# Fitting a nanobody to an HxlR family regulator

A surface rich in charged and polar side chains is well served by water, and a binder must repay the cost of displacing it. This site on a bacterial HxlR family transcriptional regulator poses that problem, with a short loop flanked by arginines and glutamates. All structures and binding outcomes here are computed estimates, and none has been measured.

Target sequence: MAPHGKAPKKAKKTAPKAVRKSAPRPGRPVRGSATGRPVMALIDLIGRRWVLRILWELRSGPLTFRALQEACGGISPSVLNARLADLKETGLLEHEEAEGYRMTQLGRELTEQLAPLTGWAERWARQLEKSGKA

Starting nanobody: QVQLVESGGGLVQPGGSLRLSCAASGIDISSRTMGWYRQAPGKQRELVARSAAGKYPDYADSVKGRFTISRDNDKSTVYLQMNSLKPEDTAVYYCNIHYWDKSSGKWDQSWGQGTQVTVSS

Predicted complex (target, then binder):
Amino acid sequence: MAPHGKAPKKAKKTAPKAVRKSAPRPGRPVRGSATGRPVMALIDLIGRRWVLRILWELRSGPLTFRALQEACGGISPSVLNARLADLKETGLLEHEEAEGYRMTQLGRELTEQLAPLTGWAERWARQLEKSGKA
Amino acid sequence: QVQLVESGGGLVQPGGSLRLSCAASGIDISSRTMGWYRQAPGKQRELVARSAAGKYPDYADSVKGRFTISRDNDKSTVYLQMNSLKPEDTAVYYCNIHYWDKSSGKWDQSWGQGTQVTVSS
């Protein structure tokens, strides 16, 4: 394994770049909570398009940027980069140069907490169907 | 205990084809990332092909269009079809599988012992 970590490159003074918004975090205003209650910060994060899909795909093991882009068909590279940045910023995934993106222990724990929702959602769908509200 | 056994390697002329097989035991492969790596003498092991649960294959640039990864979950086997082989494909080819080790809280990999592929005229 050869290290290459020379991040910076060259000076630049061009047009201002658009600033990506920070990932939702506890203790900061998020959707549904001006004070950033932890559960509301989590809901804000996982409710962003593609976030849950990315976590779901990473359950099998590490994936490259390209593999994630294919799994999230229709996602632009800039949006995928932003979602991956959000997930890294919140400690749910990491990037390993040799293997690509993978979930951290915290990310694995989150997906395990969310897994029972699949069964609940199936029951919910059946209930809506019986009541005619589907 | 996870065991991976590769087979199908051998000596082949440039332009030829080989199909490698990796039989897995002790683990369910259907939901896991599995792949093929190779190591030539004096070089680092490098990724050749990998897929997550049999989907979204990712290939090294040097093999795209020539190699295809696939799997048969009923046979617990992953394959690498290698076409248009070149001398630079000569290496020991290893199968691996990624899994989450709950006891250590880390991702880990299991590897086979490898199968030799030699492309020579």
């Amino acid at each position: 394994m050869a290290p290459h970590g020379k991040a910076p490159k060259k000076a630049k003074k061009t047009a201002p770049k658009a600033v990506r918004k920070s990932a939702p975090r506890p203790g900061r205003p998020v959707r549904g909570s001006a004070t950033g209650r932890p559960v509301m910060a989590l809901i804000d994060l996982i409710g962003r398009r593609w976030v849950l899909r990315i976590l779901w795909e990473l359950r099998s093991g590490p994936l490259t940027f390209r593999a994630l882009q294919e799994a999230c068909g229709g996602i632009s590279p800039s949006v995928l980069n932003a979602r991956l940045a959000d997930l890294k910023e919140t400690g749910l995934l990491e990037h390993e140069e040799a293997e690509g993106y993978r979930m951290t222990q915290l990310g694995r724990e989150l997906t395990e907490q969310l897994a029972p929702l699949t069964g609940w959602a199936e029951r919910w769908a059946r209930q809506l169907e019986k009541s005619g509200k589907a | 205990q996870v065991q991976l056994v590769e087979s199908g390697g051998g000596l082949v002329q440039p332009g030829g084809s080989l199909r490698l097989s990796c039989a897995a035991s002790g683990i369910d492969i259907s939901s896991r990332t599995m792949g093929w790596y190779r190591q030539a003498p004096g070089k680092q092991r490098e990724l050749v092909a990998r897929s997550a649960a049999g989907k979204y294959p990712d290939y090294a640039d040097s093999v795209k269009g020539r190699f295809t990864i696939s799997r048969d979950n009923d046979k617990s086997t992953v394959y690498l079809q290698m076409n248009s082989l070149k001398p630079e494909d000569t290496a020991v080819y290893y199968c691996n599988i990624h899994y989450w080790d709950k006891s250590s809280g880390k991702w880990d990999q299991s590897w086979g012992q490898g199968t030799q592929v030699t492309v020579s005229s």

Numbering is sequential along each chain, and residues belong to the binder unless assigned to the target. Each mutant is made from, and compared with, the baseline: the best design so far.

1. R50->Q + K55->E + Y56->R + W100->M. In CDR2, R50 forms a salt bridge with target E99, K55 grazes target E57, and Y56 contacts target R53, E57, E70 and A71. W100 in CDR3 lies against target T104, Q105 and R108. Predicted binding worsens sharply. No reliable pose emerges; losing a salt bridge and two aromatic rings together is a plausible cause.

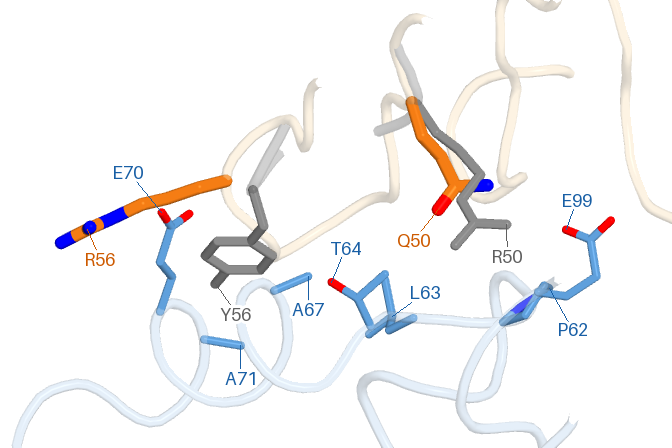
Y56->R and R50->Q are overlaid on the baseline pose near target L63, E70 and E99, with old side chains gray, new ones orange and target residues blue. The close-ups each come from a single predicted structure, whose polar contacts are dashed; some don't hold up in repeat predictions, and the text doesn't count them.

2. R32->Y + K55->R. R32 in CDR1 brushes target S60, as K55 does target E57. The mutant's predicted affinity decreases. Its placement is uncertain, and such marginal contacts do not explain the loss.

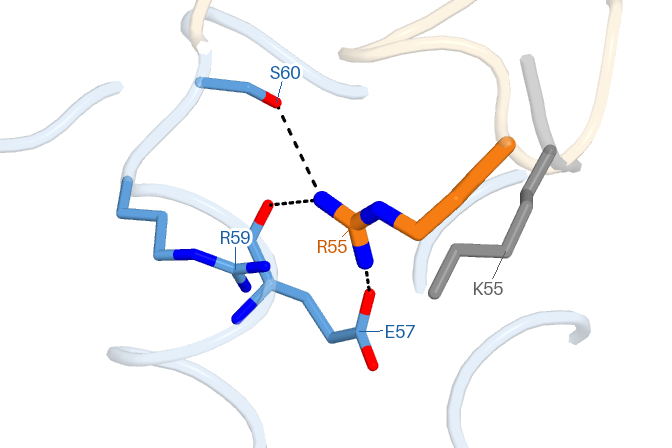
K55->R is shown with target E57, R59 and S60.

3. S31->F. This CDR1 serine just reaches target S60. Against the baseline, the computed outcome is strongly negative for binding. No dependable pose is found, perhaps because a rigid, bulky ring fits poorly at this polar edge.

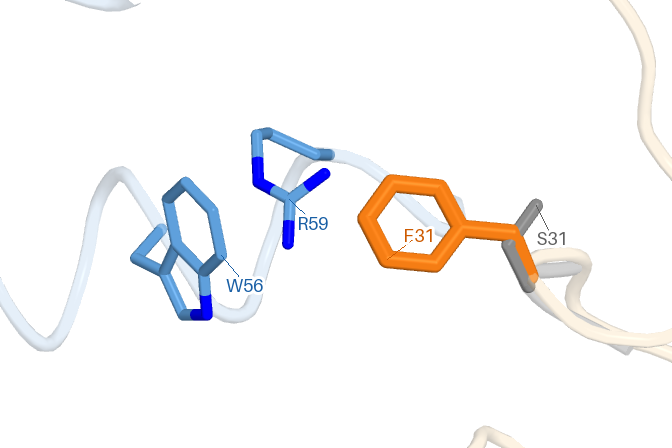
S31->F is overlaid on the baseline pose near target W56 and R59.

4. T33->A. T33 in CDR1 hydrogen-bonds to S60 in the target loop, in part backbone to backbone. With alanine, the binder is expected to bind more tightly, and this becomes the baseline. A33 keeps the backbone pairing and rests on target G61, while R50 gains packing with target P62 and D61 a salt bridge with target R66. A smaller side chain probably lets the backbones meet more comfortably.

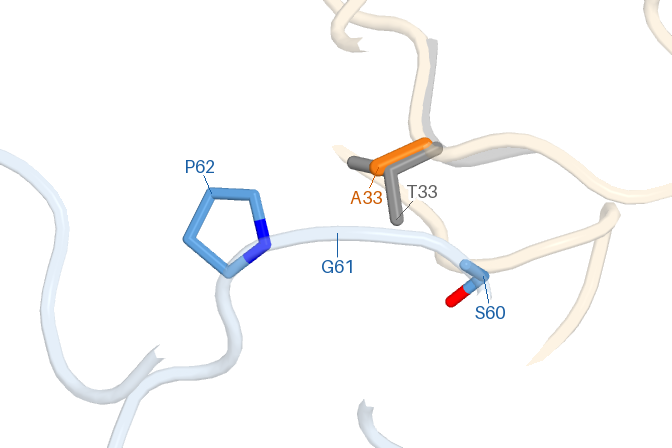
T33->A is shown with target S60, G61 and P62.

5. R32->Y + G105->A. R32 lightly touches target S60, and G105 in CDR3 skims target Q105. Predicted affinity registers a fall. Both new residues remain peripheral, and H98 gains a hydrogen bond to target E99, so the contacts leave the decline unexplained.

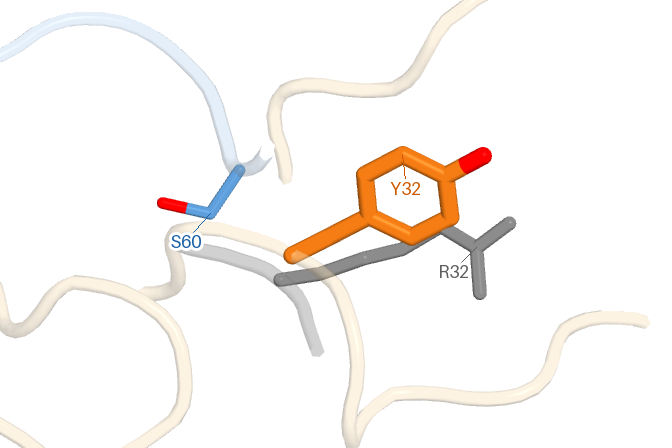
R32->Y is shown beside target S60.

6. S31->T + A33->Y + P57->I + W100->L. S31 grazes target S60, A33 meets target S60 and G61, P57 in CDR2 has no lasting contact, and W100 covers target Q105 and R108. Modelled binding worsens greatly. No reliable pose results; crowding at 33 and a smaller packing surface at 100 are both possible causes.

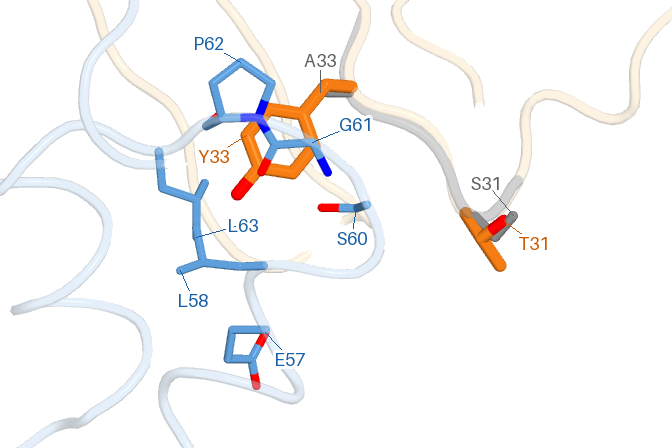
A33->Y and S31->T are overlaid on the baseline pose near target S60, G61 and P62.

7. A33->L + A52->S + D58->E + Q109->K. A33 adjoins target S60 and G61. In CDR2, A52 rests on target L63 and D58 hydrogen-bonds to target T64; Q109 in CDR3 brushes target E99. The mutant's computed affinity decreases. L33 extends to target P62, S52 bonds to target S60, E58 retains target T64, and K109 forms a salt bridge with target E99. Losses elsewhere may outweigh these gains, including the bond from framework Y37 to target E99 and the D61 salt bridge.

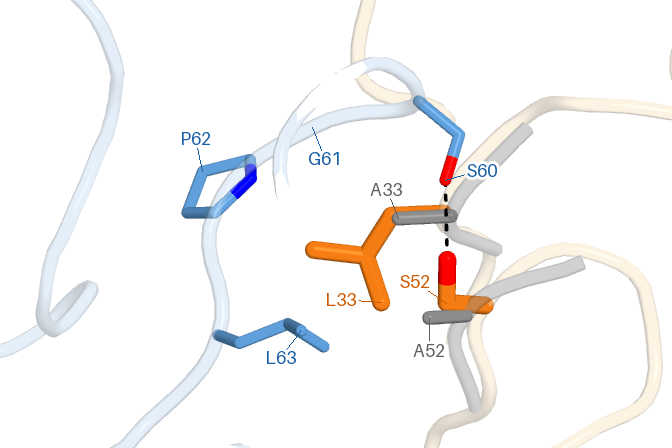
A33->L and A52->S are shown with target S60 through L63.

8. A33->L. This mutation alone replaces the alanine lying against target S60 and G61. Relative to the baseline, the computed result is strongly negative for binding. The pose becomes uncertain, which suggests that the backbone pairing leaves little room for a larger side chain.

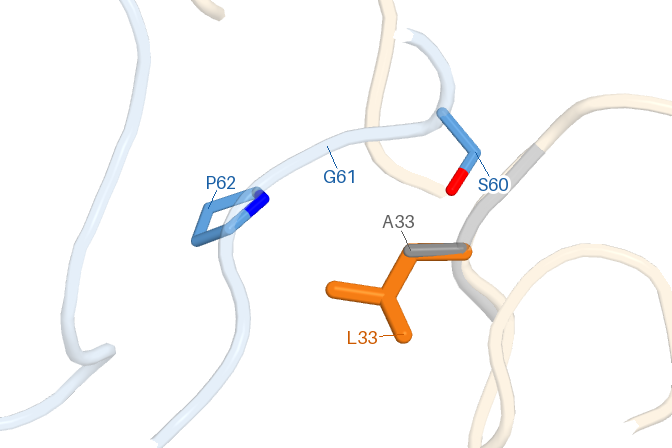
A33->L is shown with target S60, G61 and P62.

9. R32->W. The arginine makes only glancing contact with target S60. With tryptophan, the binder is expected to bind about as tightly, and the baseline stands. W32 lies against target S60 and R108, but A52 leaves target L63 and Y56 leaves target E57. The gains and losses may cancel.

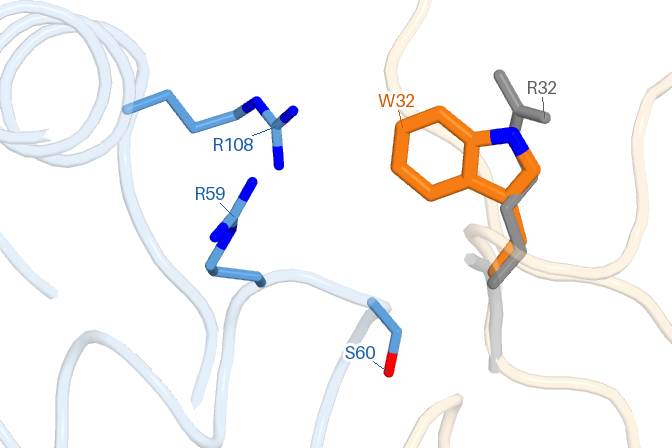
R32->W is shown near target R59, S60 and R108, with the old binder laid onto the new pose.

10. S31->K + R32->W + A52->T + G105->P. S31 and R32 skim target S60, A52 rests on target L63, and G105 just reaches target Q105. Predicted affinity registers a rise, and all four mutations enter the baseline. K31 stays peripheral, W32 meets target S60 and R108, T52 keeps target L63, and P105 settles against target Q105. Broader packing and a stiffer CDR3 may contribute, but no single mutation can be credited.

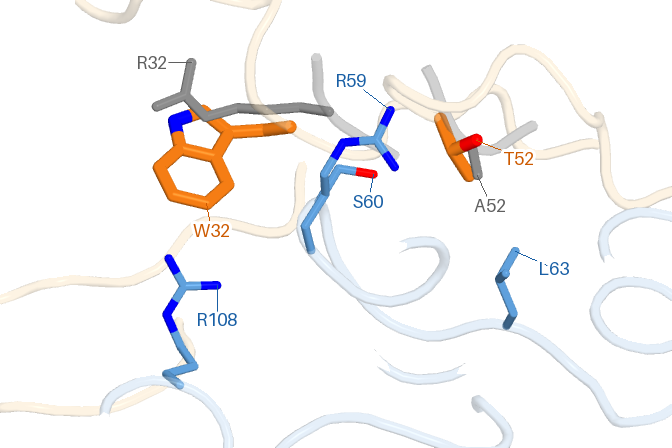
R32->W and A52->T are shown with target S60, L63 and R108.

11. K31->G + A53->G + P105->G + W107->Y. K31 brushes target R59 and S60, to which the backbone of A53 in CDR2 hydrogen-bonds. In CDR3, P105 meets target Q105, while W107 spans target S60, G61, R102 and R108 and bonds to the backbone of target M103. Predicted binding worsens severely. No trustworthy pose emerges. The glycines may loosen the loops, and tyrosine may not reproduce the indole's fit.

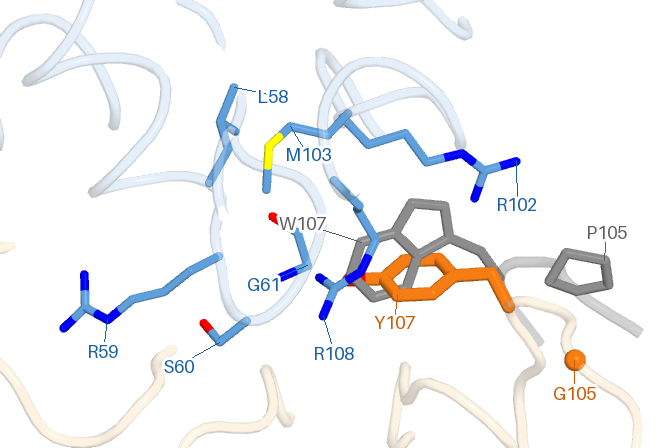
W107->Y and P105->G are overlaid on the baseline pose near target R102, M103 and R108.

12. P57->T + H98->N. P57 grazes target E70; H98 in CDR3 lies against target P62 and E99, hydrogen-bonding to the latter. The mutant's predicted affinity increases, making it the baseline. T57 has no persistent contact, N98 keeps only target P62, and Y37 also releases target E99. Meanwhile A33 gains packing with target S60, and Y56 with target L63 and A67, so the benefit may be indirect.

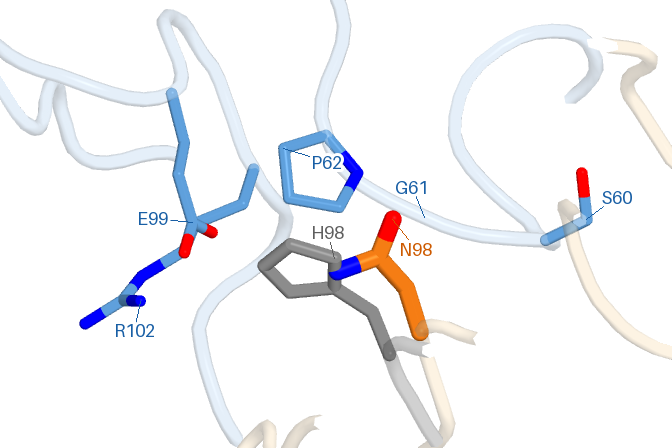
H98->N is shown with target P62, E99 and R102.

13. A33->Y + A53->H + W107->Q + Q109->R. Both alanines bond through their backbones to target S60, W107 bridges the target loop and target R102, M103 and R108, and Q109 hydrogen-bonds to target E99. The computed outcome against the baseline is strongly negative for binding. The pose shifts, with Y33 and H53 against the target loop and Q107 lacking steady contact. R109 pairs with target E99 but approaches the positive target R102. Losing the indole, crowding and repulsion could all contribute.

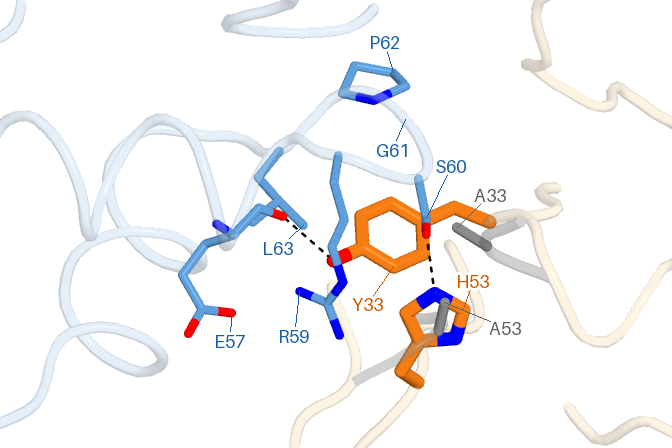
A33->Y and A53->H are shown with target E57, S60, G61 and L63.

14. A33->T + T52->A + W107->Q + Q109->K. A33 pairs with target S60, T52 now only skims target S60 and L63, W107 reaches from the target loop to target R108, and Q109 bonds to target E99. Predicted affinity registers a steep fall. No reliable pose is found. Removal of W107 is again a suspect, although this mutant also reverses the favorable T33->A.

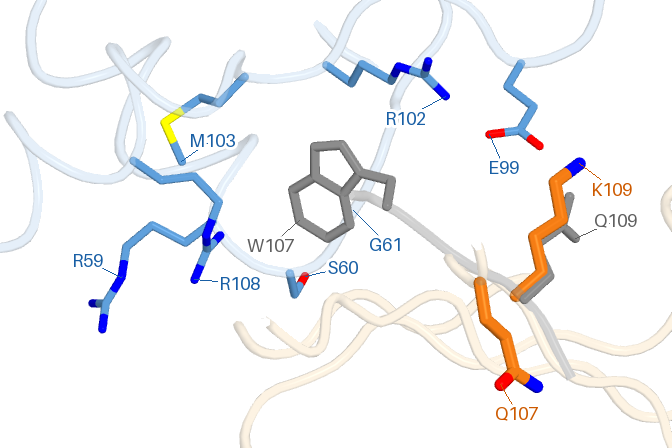
W107->Q and Q109->K are overlaid on the baseline pose near target E99, R102 and R108.

15. W32->T. The tryptophan lies across target S60 and R108. With threonine, the binder is expected to bind far less tightly. T32 merely brushes target S60, while N98 loses target P62 and P105 loses target Q105. Since arginine matches tryptophan in mutant 9, the cause may be threonine's short reach, or a dependence on the indole that arises with the later mutations.

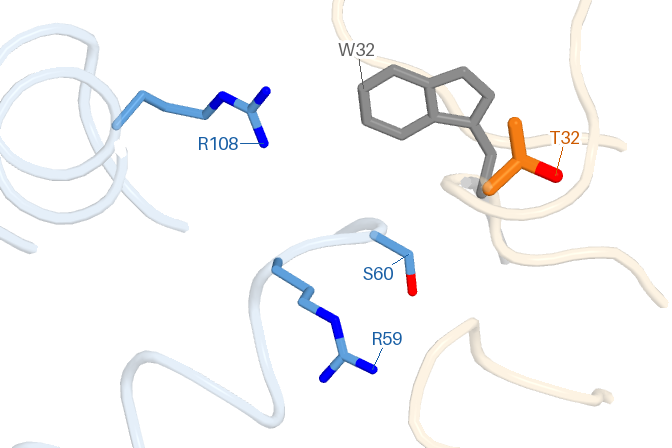
W32->T is shown with target R59, S60 and R108.

16. Y56->R + P105->L. Y56 covers target L63, A67, E70 and A71 and hydrogen-bonds to that glutamate; P105 rests on target Q105. Modelled binding worsens greatly. In a shifted pose, L105 retains target Q105, while R56 forms a salt bridge with target E57 but sits near the positive target R53. That pairing probably cannot replace the ring's fit on a partly nonpolar patch.

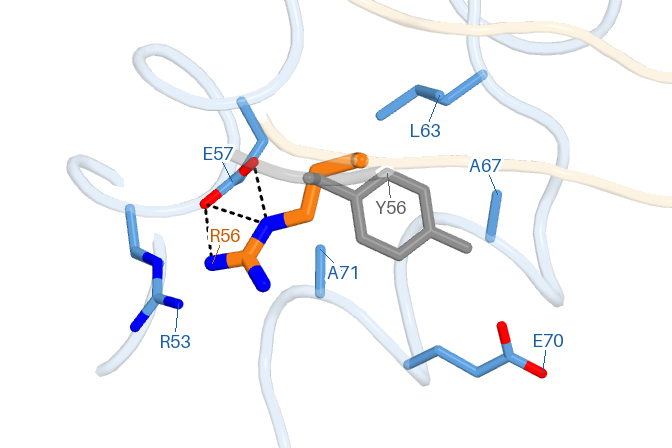
Y56->R is shown with target R53, E57, L63 and A71.

The best design is mutant 12, which differs from the start by S31->K + R32->W + T33->A + A52->T + P57->T + H98->N + G105->P. It is predicted to bind far better than the starting nanobody, with moderate confidence in the modelled interface.

Final sequence: QVQLVESGGGLVQPGGSLRLSCAASGIDISKWAMGWYRQAPGKQRELVARSTAGKYTDYADSVKGRFTISRDNDKSTVYLQMNSLKPEDTAVYYCNINYWDKSSPKWDQSWGQGTQVTVSS

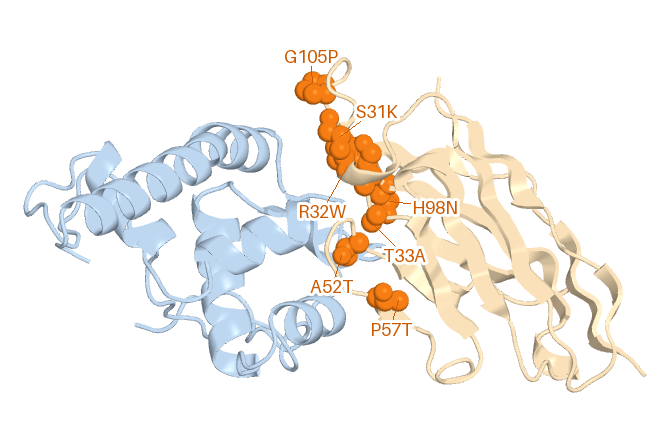
The final complex is shown with the target pale blue, the binder pale orange and side chains that differ from the start as orange spheres.

The predictions favor a binder that holds the target loop from S60 to L63 closely. The backbones of A33 and A53 hydrogen-bond to target S60, while R50 and N98 engage target P62. Position 33 does best when small, with alanine preferred to threonine or leucine.

Around this center, the models favor aromatic side chains. W32, W100 and W107 gather around target R108, whose long chain and flat guanidinium group suit indole rings, and Y56 covers the patch around target A67. At the margins, P105 meets target Q105 and Q109 bonds to target E99. The case for Y56, W100 and W107 is less direct, since each is replaced only alongside other mutations.

The predictions argue against bulk at 33, phenylalanine at 31, shortening W32 to threonine, and giving up aromatic packing for salt bridges that bring like charges together.